User: The site on bacterial ribosome hibernation promoting factor mixes proline, alanine and tyrosine with charges of both signs, so a binder must bury a nonpolar patch while satisfying the charges around it.

The target is: MNLNISGHHVEVTLPLREYVLAKLKRVERHFDHLISAEVILSVDKLQQKAEATVHASGANLHAEAINGDMYAAIDLLMDKLDQQTRKHKEKLRNHHHKDAIKRMSLQ

The starting minibinder is: SNPELDLIEAILERAYREGLSEEERRVYERMMRLIEYEGEFAEEEESEEGREFFRRLDILFRRFMRLLDRSARQ

Backbone model:
């Protein structure tokens, strides 16, 4: 996966970069074939913003989060991405299971 | 309670006051290994204790990385 992290009015230190990478690896485990991710970290007054665009096989994901603390904003961002990947997987699995049960004339 | 998480938390409180040491670098490495372990088993382990363990680990990880970040800035 190609990862690009940019900062707008915020220095992207090595710890901050490593934090983004560690959290994004958790998302990657739930979503097959991540091709690239672009993460933009920005500051406006007292608001810290983290946003990401993720390209994967068969899907493009986008999320953003704002918090007074950048690390919390990154956590919220990654939770949103993770929820999108989990909902996608659950929808596909539930659809297949429901169709199979229906065909077996259950109840 | 978990003795390993209690130890990590105590080390973080000391690091906050005194700065990072070689010991704290080793704590970082241990936390990274635990986080990688979670990623391998999180979908298959749904126990309440397992969820609480990783939730607490995640909080400690964020606190630790904030400390490193503060030290890294000029």
């Amino acid at each position: 996966m190609n990862l690009n992290i940019s900062g707008h009015h915020v220095e992207v230190t090595l710890p901050l970069r490593e934090y983004v990478l560690a959290k994004l690896k958790r998302v990657e485990r739930h979503f097959d074939h991540l091709i690239s991710a672009e993460v933009i970290l920005s500051v406006d007054k007292l608001q810290q913003k983290a946003e990401a665009t993720v390209h994967a096989s068969g899907a493009n994901l986008h999320a953003e989060a704002i918090n007074g603390d950048m690390y919390a904003a990154i956590d919220l961002l990654m939770d949103k991405l993770d929820q999108q990947t989990r909902k996608h997987k659950e929808k596909l699995r539930n659809h297949h299971h429901k169709d199979a049960i229906k065909r077996m004339s259950l109840q | 309670s978990n003795p390993e998480l209690d130890l990590i938390e105590a080390i973080l409180e000391r690091a906050y006051r005194e700065g990072l040491s070689e010991e704290e670098r080793r704590v970082y490495e241990r936390m990274m290994r635990l986080i990688e372990y979670e990623g391998e088993f999180a979908e298959e382990e749904e126990s309440e204790e397992g969820r609480e363990f990783f939730r607490r680990l995640d909080i400690l990880f964020r606190r630790f990385m904030r400390l490193l970040d503060r030290s890294a800035r000029q």

Model: Every structure and binding outcome here comes from computation, not measurement. Substitutions are always in the binder, and each trial is compared with the parent sequence, the best design so far.

User: Would I regret ordering Y28E+F61Y+R66E+L68F? Y28 in helix 2 grazes target E18. In helix 3, F61 lies against target Y19, A22 and K23, R66 meets target D69 and Y71, and L68 touches target P15.

Model: Probably; predicted binding is far worse. No reliable pose emerges, so contacts cannot show which substitution is responsible.

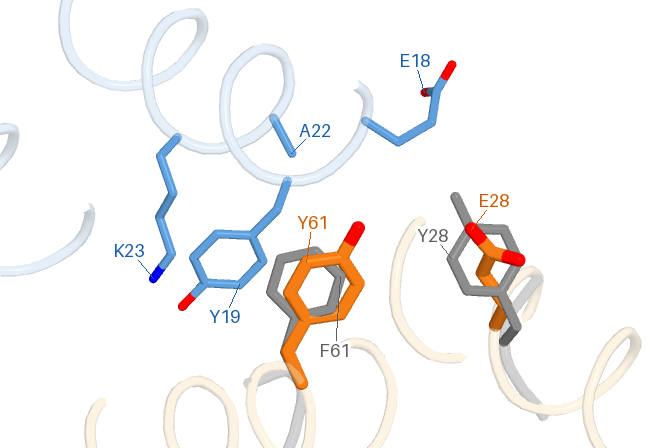
F61Y and Y28E overlaid on the parent pose near target E18, Y19, A22 and K23, with old side chains gray, new ones orange and target residues blue. Only one of the repeated predictions is pictured each time, with dashes for its possible hydrogen bonds; the text counts only contacts that most of the models share.

User: I need something at least as good as the parent sequence. Does E43D qualify? E43 in helix 2 touches target H30 and forms a salt bridge with target K89.

Model: Yes, predicted binding matches. The shorter aspartate holds neither contact, suggesting they contribute little. The parent sequence stays.

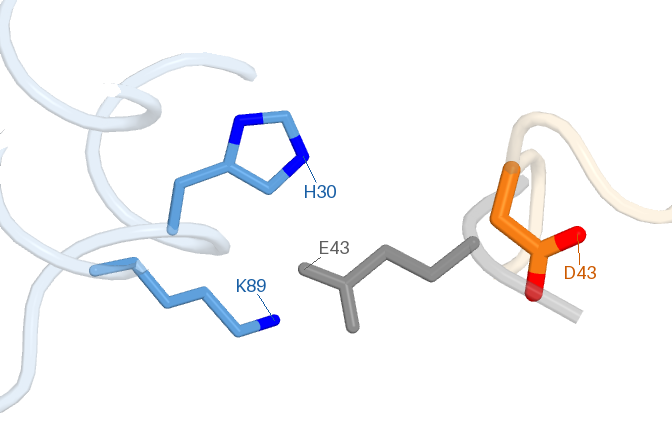
E43D with target H30 and K89.

User: Is N2D+E4M+L7A+E29D tighter or looser? N2 sits in the opening loop, E4 and L7 in helix 1, and E29 in helix 2, all without steady target contact.

Model: Far tighter in the prediction, and it becomes the parent sequence. The pose shifts: D2 brushes target M104, M4 target A22 and R26, and A7 target E18 and A22, while D29 stays unengaged. Binder P3 now rests on target A22 and K25, and binder I11 on target E18. Together, the substitutions may let helix 1 settle against the target.

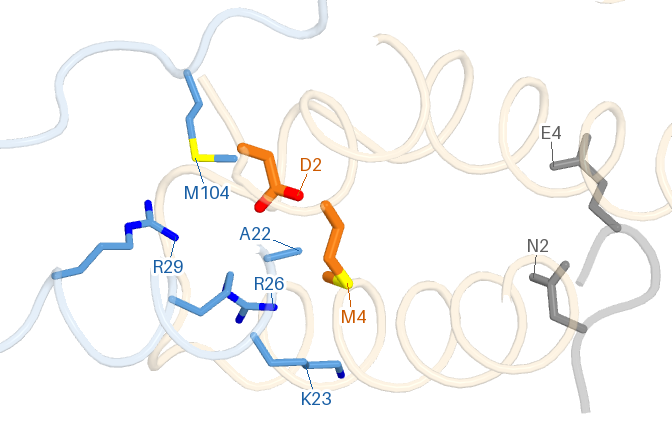
E4M and N2D near target A22, K23, R26, R29 and M104, with the old binder overlaid on the new pose.

User: Is L57F favourable or unfavourable? L57 in helix 3 has no lasting target contact.

Model: Neither; it is predicted to be neutral and is not kept. The pose moves, but the phenylalanine also finds no partner.

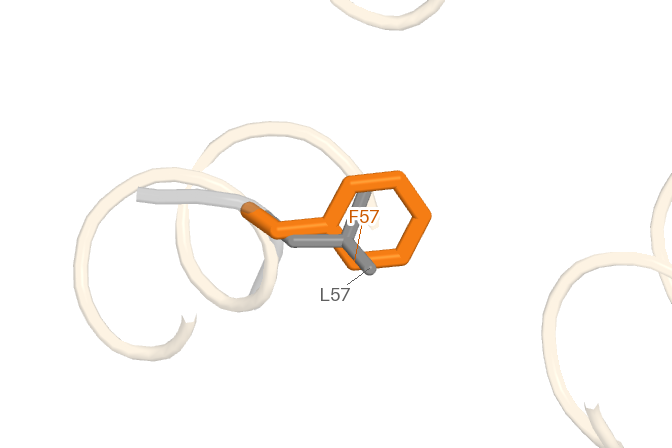
L57F, with no target residue close enough to draw.

User: Would I regret S1R? S1, in the opening loop, makes no steady contact.

Model: No, predicted binding improves, and S1R joins the parent sequence. R1 itself stays unengaged, but the pose shifts. Binder D2 gains a salt bridge to target R29, and M4 nestles against target A22 and K23, while P3 leaves target A22 and M65 leaves target E18. The benefit therefore seems indirect.

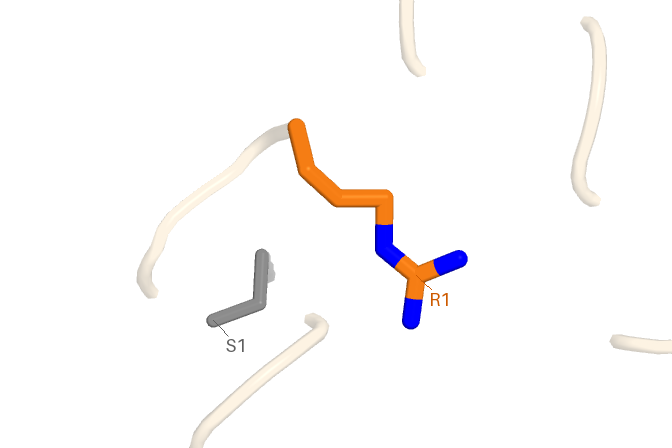
S1R, with the old binder overlaid on the new pose.

User: Does F54W at least equal the parent sequence? F54 in helix 3 leans on target R26.

Model: Yes, it matches in predicted binding, but is not kept. W54 still leans there, and binder E45 gains a hydrogen bond to target H30. Either aromatic ring can plausibly lie against the arginine.

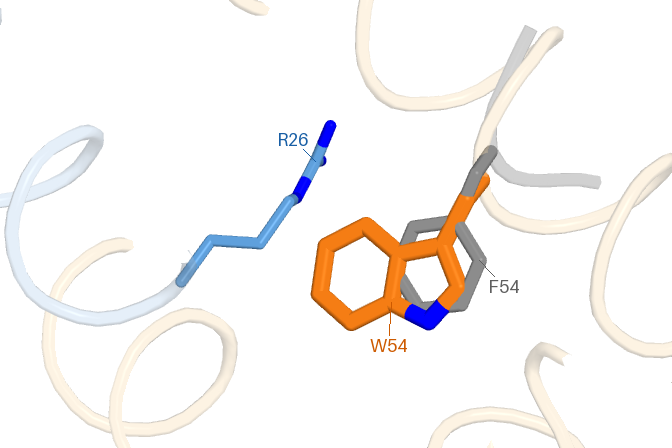
F54W with target R26.

User: Is D2P+F61H+R62G+R66I tighter or looser? D2 pairs with target R29, F61 covers target Y19, A22 and K23, and R66 pairs with target D69. R62, in helix 3, contacts target Y19, Y71, A72 and D75.

Model: Far looser by prediction, with no dependable pose. Losing salt bridges and nonpolar packing could explain it, and glycine may weaken the helix.

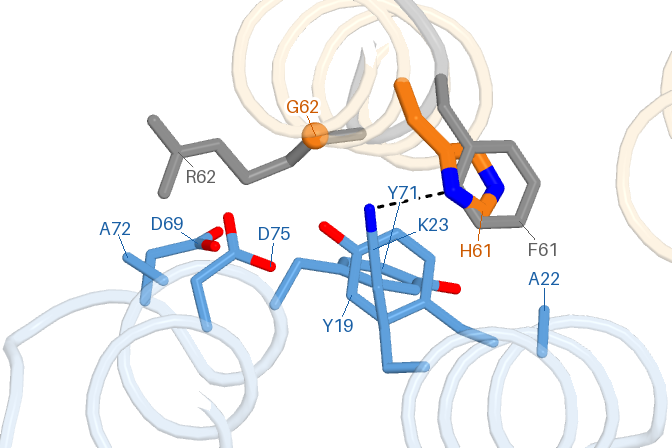
R62G and F61H with target Y19, A22, K23, Y71 and D75.

User: State whether R14K+F54A+F61Q+R66M is favourable. R14 in helix 1 pairs with target E18, while F54, F61 and R66 lie against target R26, Y19 and Y71, respectively.

Model: Strongly unfavourable for predicted binding. The binder shifts, and none of the new residues holds a contact. Binder D2, M4 and A7 also lose target R29, R26 and A22, respectively. Stripping aromatic packing and charge pairing together probably unseats it.

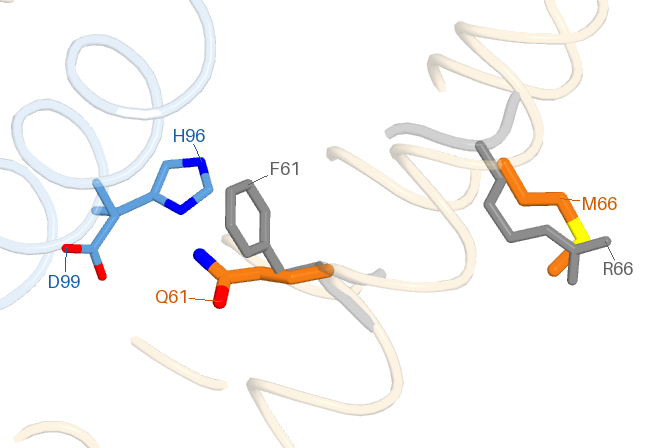
F61Q and R66M near target H96 and D99, with the old binder overlaid on the new pose.

User: Would I regret M4S+R66M+L68I+R73I? M4 touches target A22, K23 and R26, R66 target D69 and Y71, and L68 target P15. R73 in helix 3 holds target E11 by side chain and backbone, and touches target T13.

Model: Probably; computed binding falls sharply, and the pose is uncertain. Neither methionine nor isoleucine can replace an arginine's salt bridge, which may contribute.

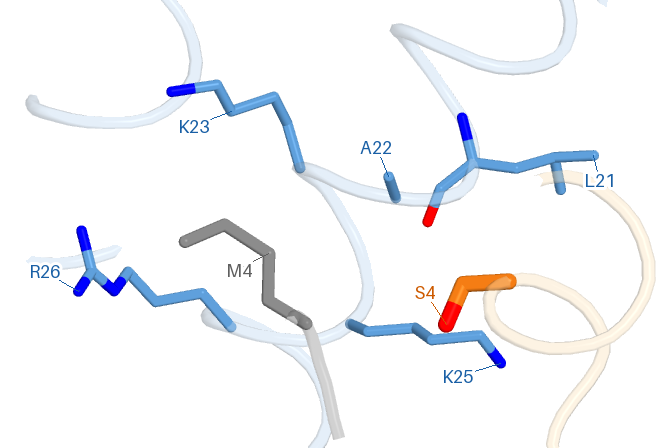
M4S overlaid on the parent pose near target A22, K23 and R26.

User: Does E46D keep up with the parent sequence? E46 is a loop residue without a steady partner.

Model: Yes, modelled binding is level, and the parent sequence stays. D46 is equally unengaged and preserves the charge.

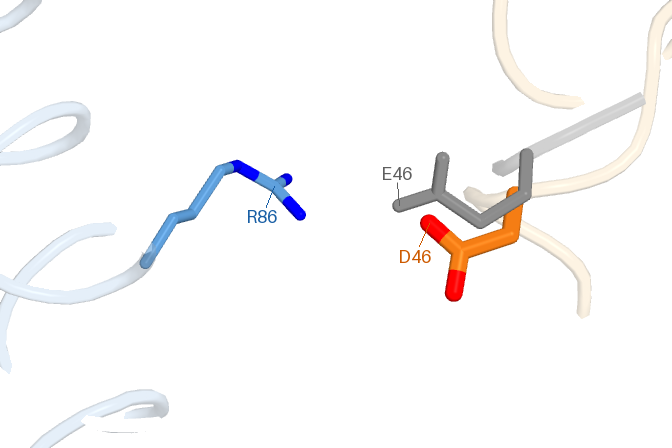
E46D with target R86.

User: Is M32A tighter or looser? M32 in helix 2 has no stable target contact.

Model: Neither; predicted affinity is about the same, so it is not adopted. A32 also makes no contact, suggesting the interface does not need bulk here.

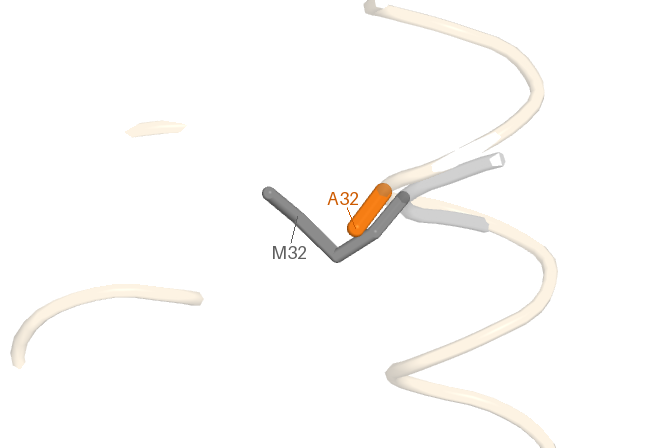
M32A, with no target residue close enough to draw.

User: Is D6E favourable or unfavourable? D6 in helix 1 does not engage the target.

Model: Neither; it is computed to be neutral, and D6 stays. The longer acid still reaches no steady partner.

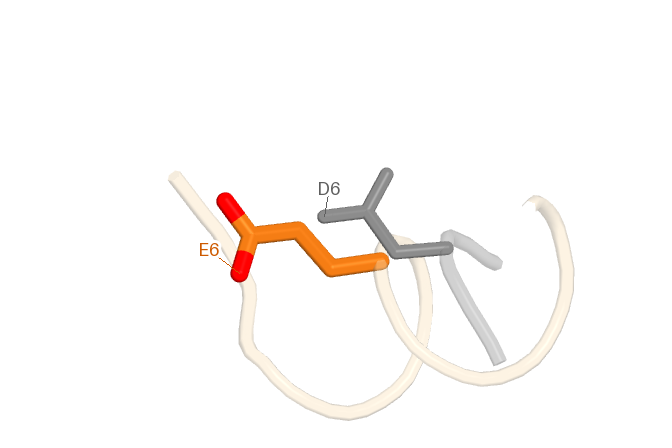
D6E, with no target residue in drawing range.

User: Would I regret D2N+M4E+E44D+E49A? D2 pairs with target R29, and M4 touches target A22, K23 and R26. E44 in a loop and E49 in helix 3 are unengaged.

Model: Not really; predicted binding is unchanged, and the parent sequence stays. N2 loses the salt bridge, and D44 and A49 remain free. However, E4 pairs with target K23, R26 and R29, and binder E45 rests against target R29. The new charge pairing may offset what is lost.

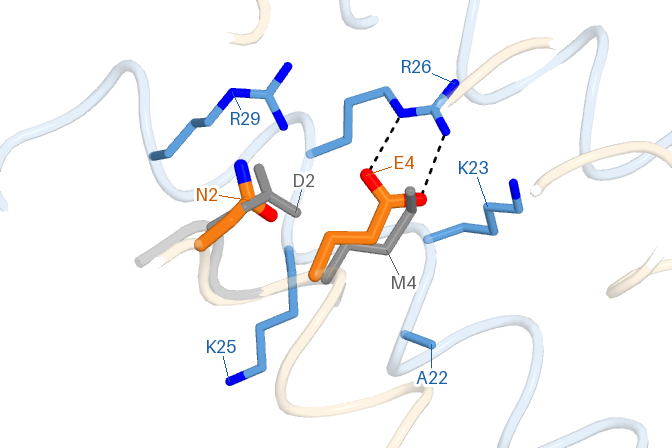
M4E and D2N with target A22, K23, K25, R26 and R29.

User: Does D2Q+P3E+R66M+D69Y meet the standard of the parent sequence? D2 pairs with target R29, P3 in helix 1 touches target K25, and R66 pairs with target D69. The binder's own D69, in helix 3, hydrogen-bonds to target T13 and Y71.

Model: No, predicted binding falls far short, with no trustworthy pose. Lost salt bridges and a bulky ring replacing a compact hydrogen-bond acceptor are plausible causes.

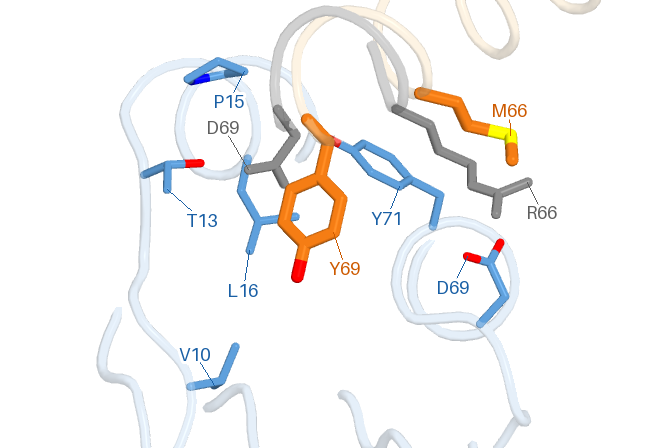
D69Y and R66M with target T13, P15, D69 and Y71.

User: Is D2E+P3W+F54E+M65I tighter or looser? D2, P3 and F54 meet target R29, K25 and R26, respectively. M65 in helix 3 sits among target P15, Y19 and Y71.

Model: Much looser, as modelled. I65 keeps those neighbours and W3 covers target A22, K25 and R26, but E2 and E54 hold nothing. Binder M4 loses its packing, although A7, I11 and R14 gain target E18, P15 and L14, respectively. The tryptophan may displace M4, but its effect is not isolated.

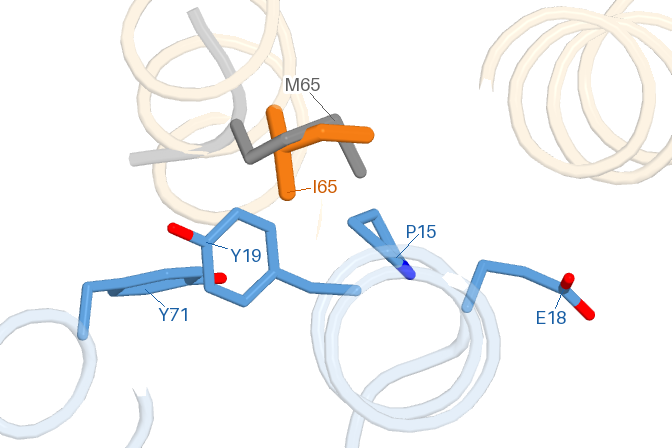
M65I with target P15, E18, Y19 and Y71.

User: State whether D2L+F61Y+R66Y+L68F is favourable. D2 and R66 pair with target R29 and D69, F61 covers target Y19, A22 and K23, and L68 touches target P15.

Model: Highly unfavourable in the prediction, which settles on no clear pose. The substitutions remove paired charges, and the bulkier side chains may fit poorly.

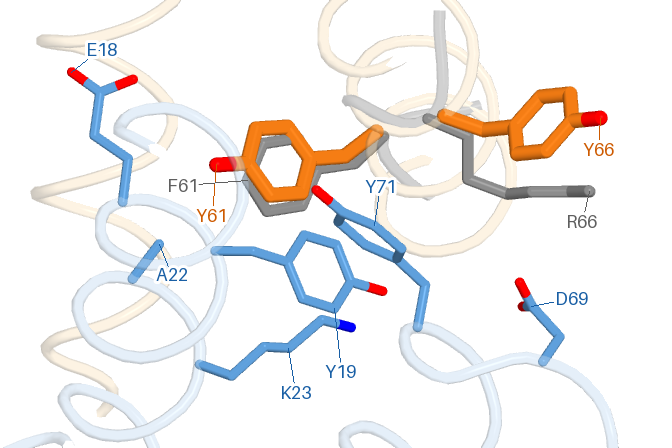
F61Y and R66Y overlaid on the parent pose near target Y19, A22, K23, D69 and Y71.

User: Would I regret E43D in the current parent sequence, where E43 has no steady contact?

Model: Not really; expected binding is unchanged, and E43 stays. D43 is also unengaged, consistent with its earlier neutrality.

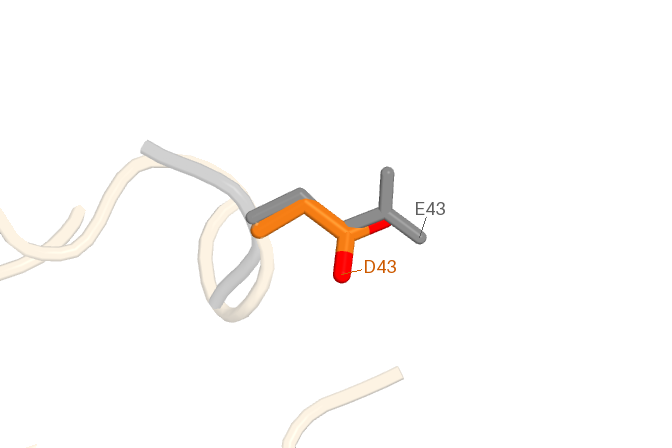
E43D, with no target residue near enough to draw.

User: Which design is best overall?

Model: The one carrying S1R+N2D+E4M+L7A+E29D, predicted to bind far better than the start, with a confidently modelled interface.

Its sequence is: RDPMLDAIEAILERAYREGLSEEERRVYDRMMRLIEYEGEFAEEEESEEGREFFRRLDILFRRFMRLLDRSARQ

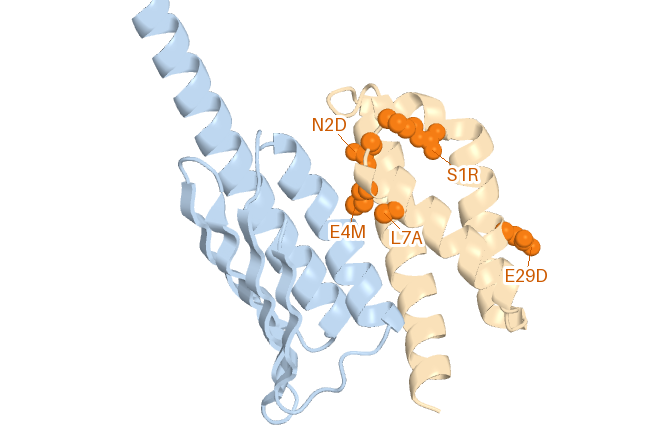
The final complex, with the target pale blue, the binder pale orange and side chains differing from the start as orange spheres.

User: What does this target want from a binder?

Model: The predictions favour a nonpolar face on helix 3, with F61, M65, L68 and A72 covering the patch around target P15, Y19 and Y71. Around it, binder arginines 62, 66 and 73 pair with target D75, D69 and E11, and binder D69 hydrogen-bonds to target T13 and Y71.

Target K23, R26 and R29 suit acids such as binder D2, E45 and D58, plus an aromatic at binder position 54. On helix 1, the favoured arrangement has compact P3 and A7, with I11 and R14 meeting target E18. Position 4 takes methionine, or glutamate in the combination tried.

Avoid replacing several of the helix 3 contacts together. Every variant altering binder F61 or R66 is predicted to bind far worse, though neither is changed alone. Single substitutions away from the interface are mostly neutral, but S1R suggests that one can help by shifting the pose.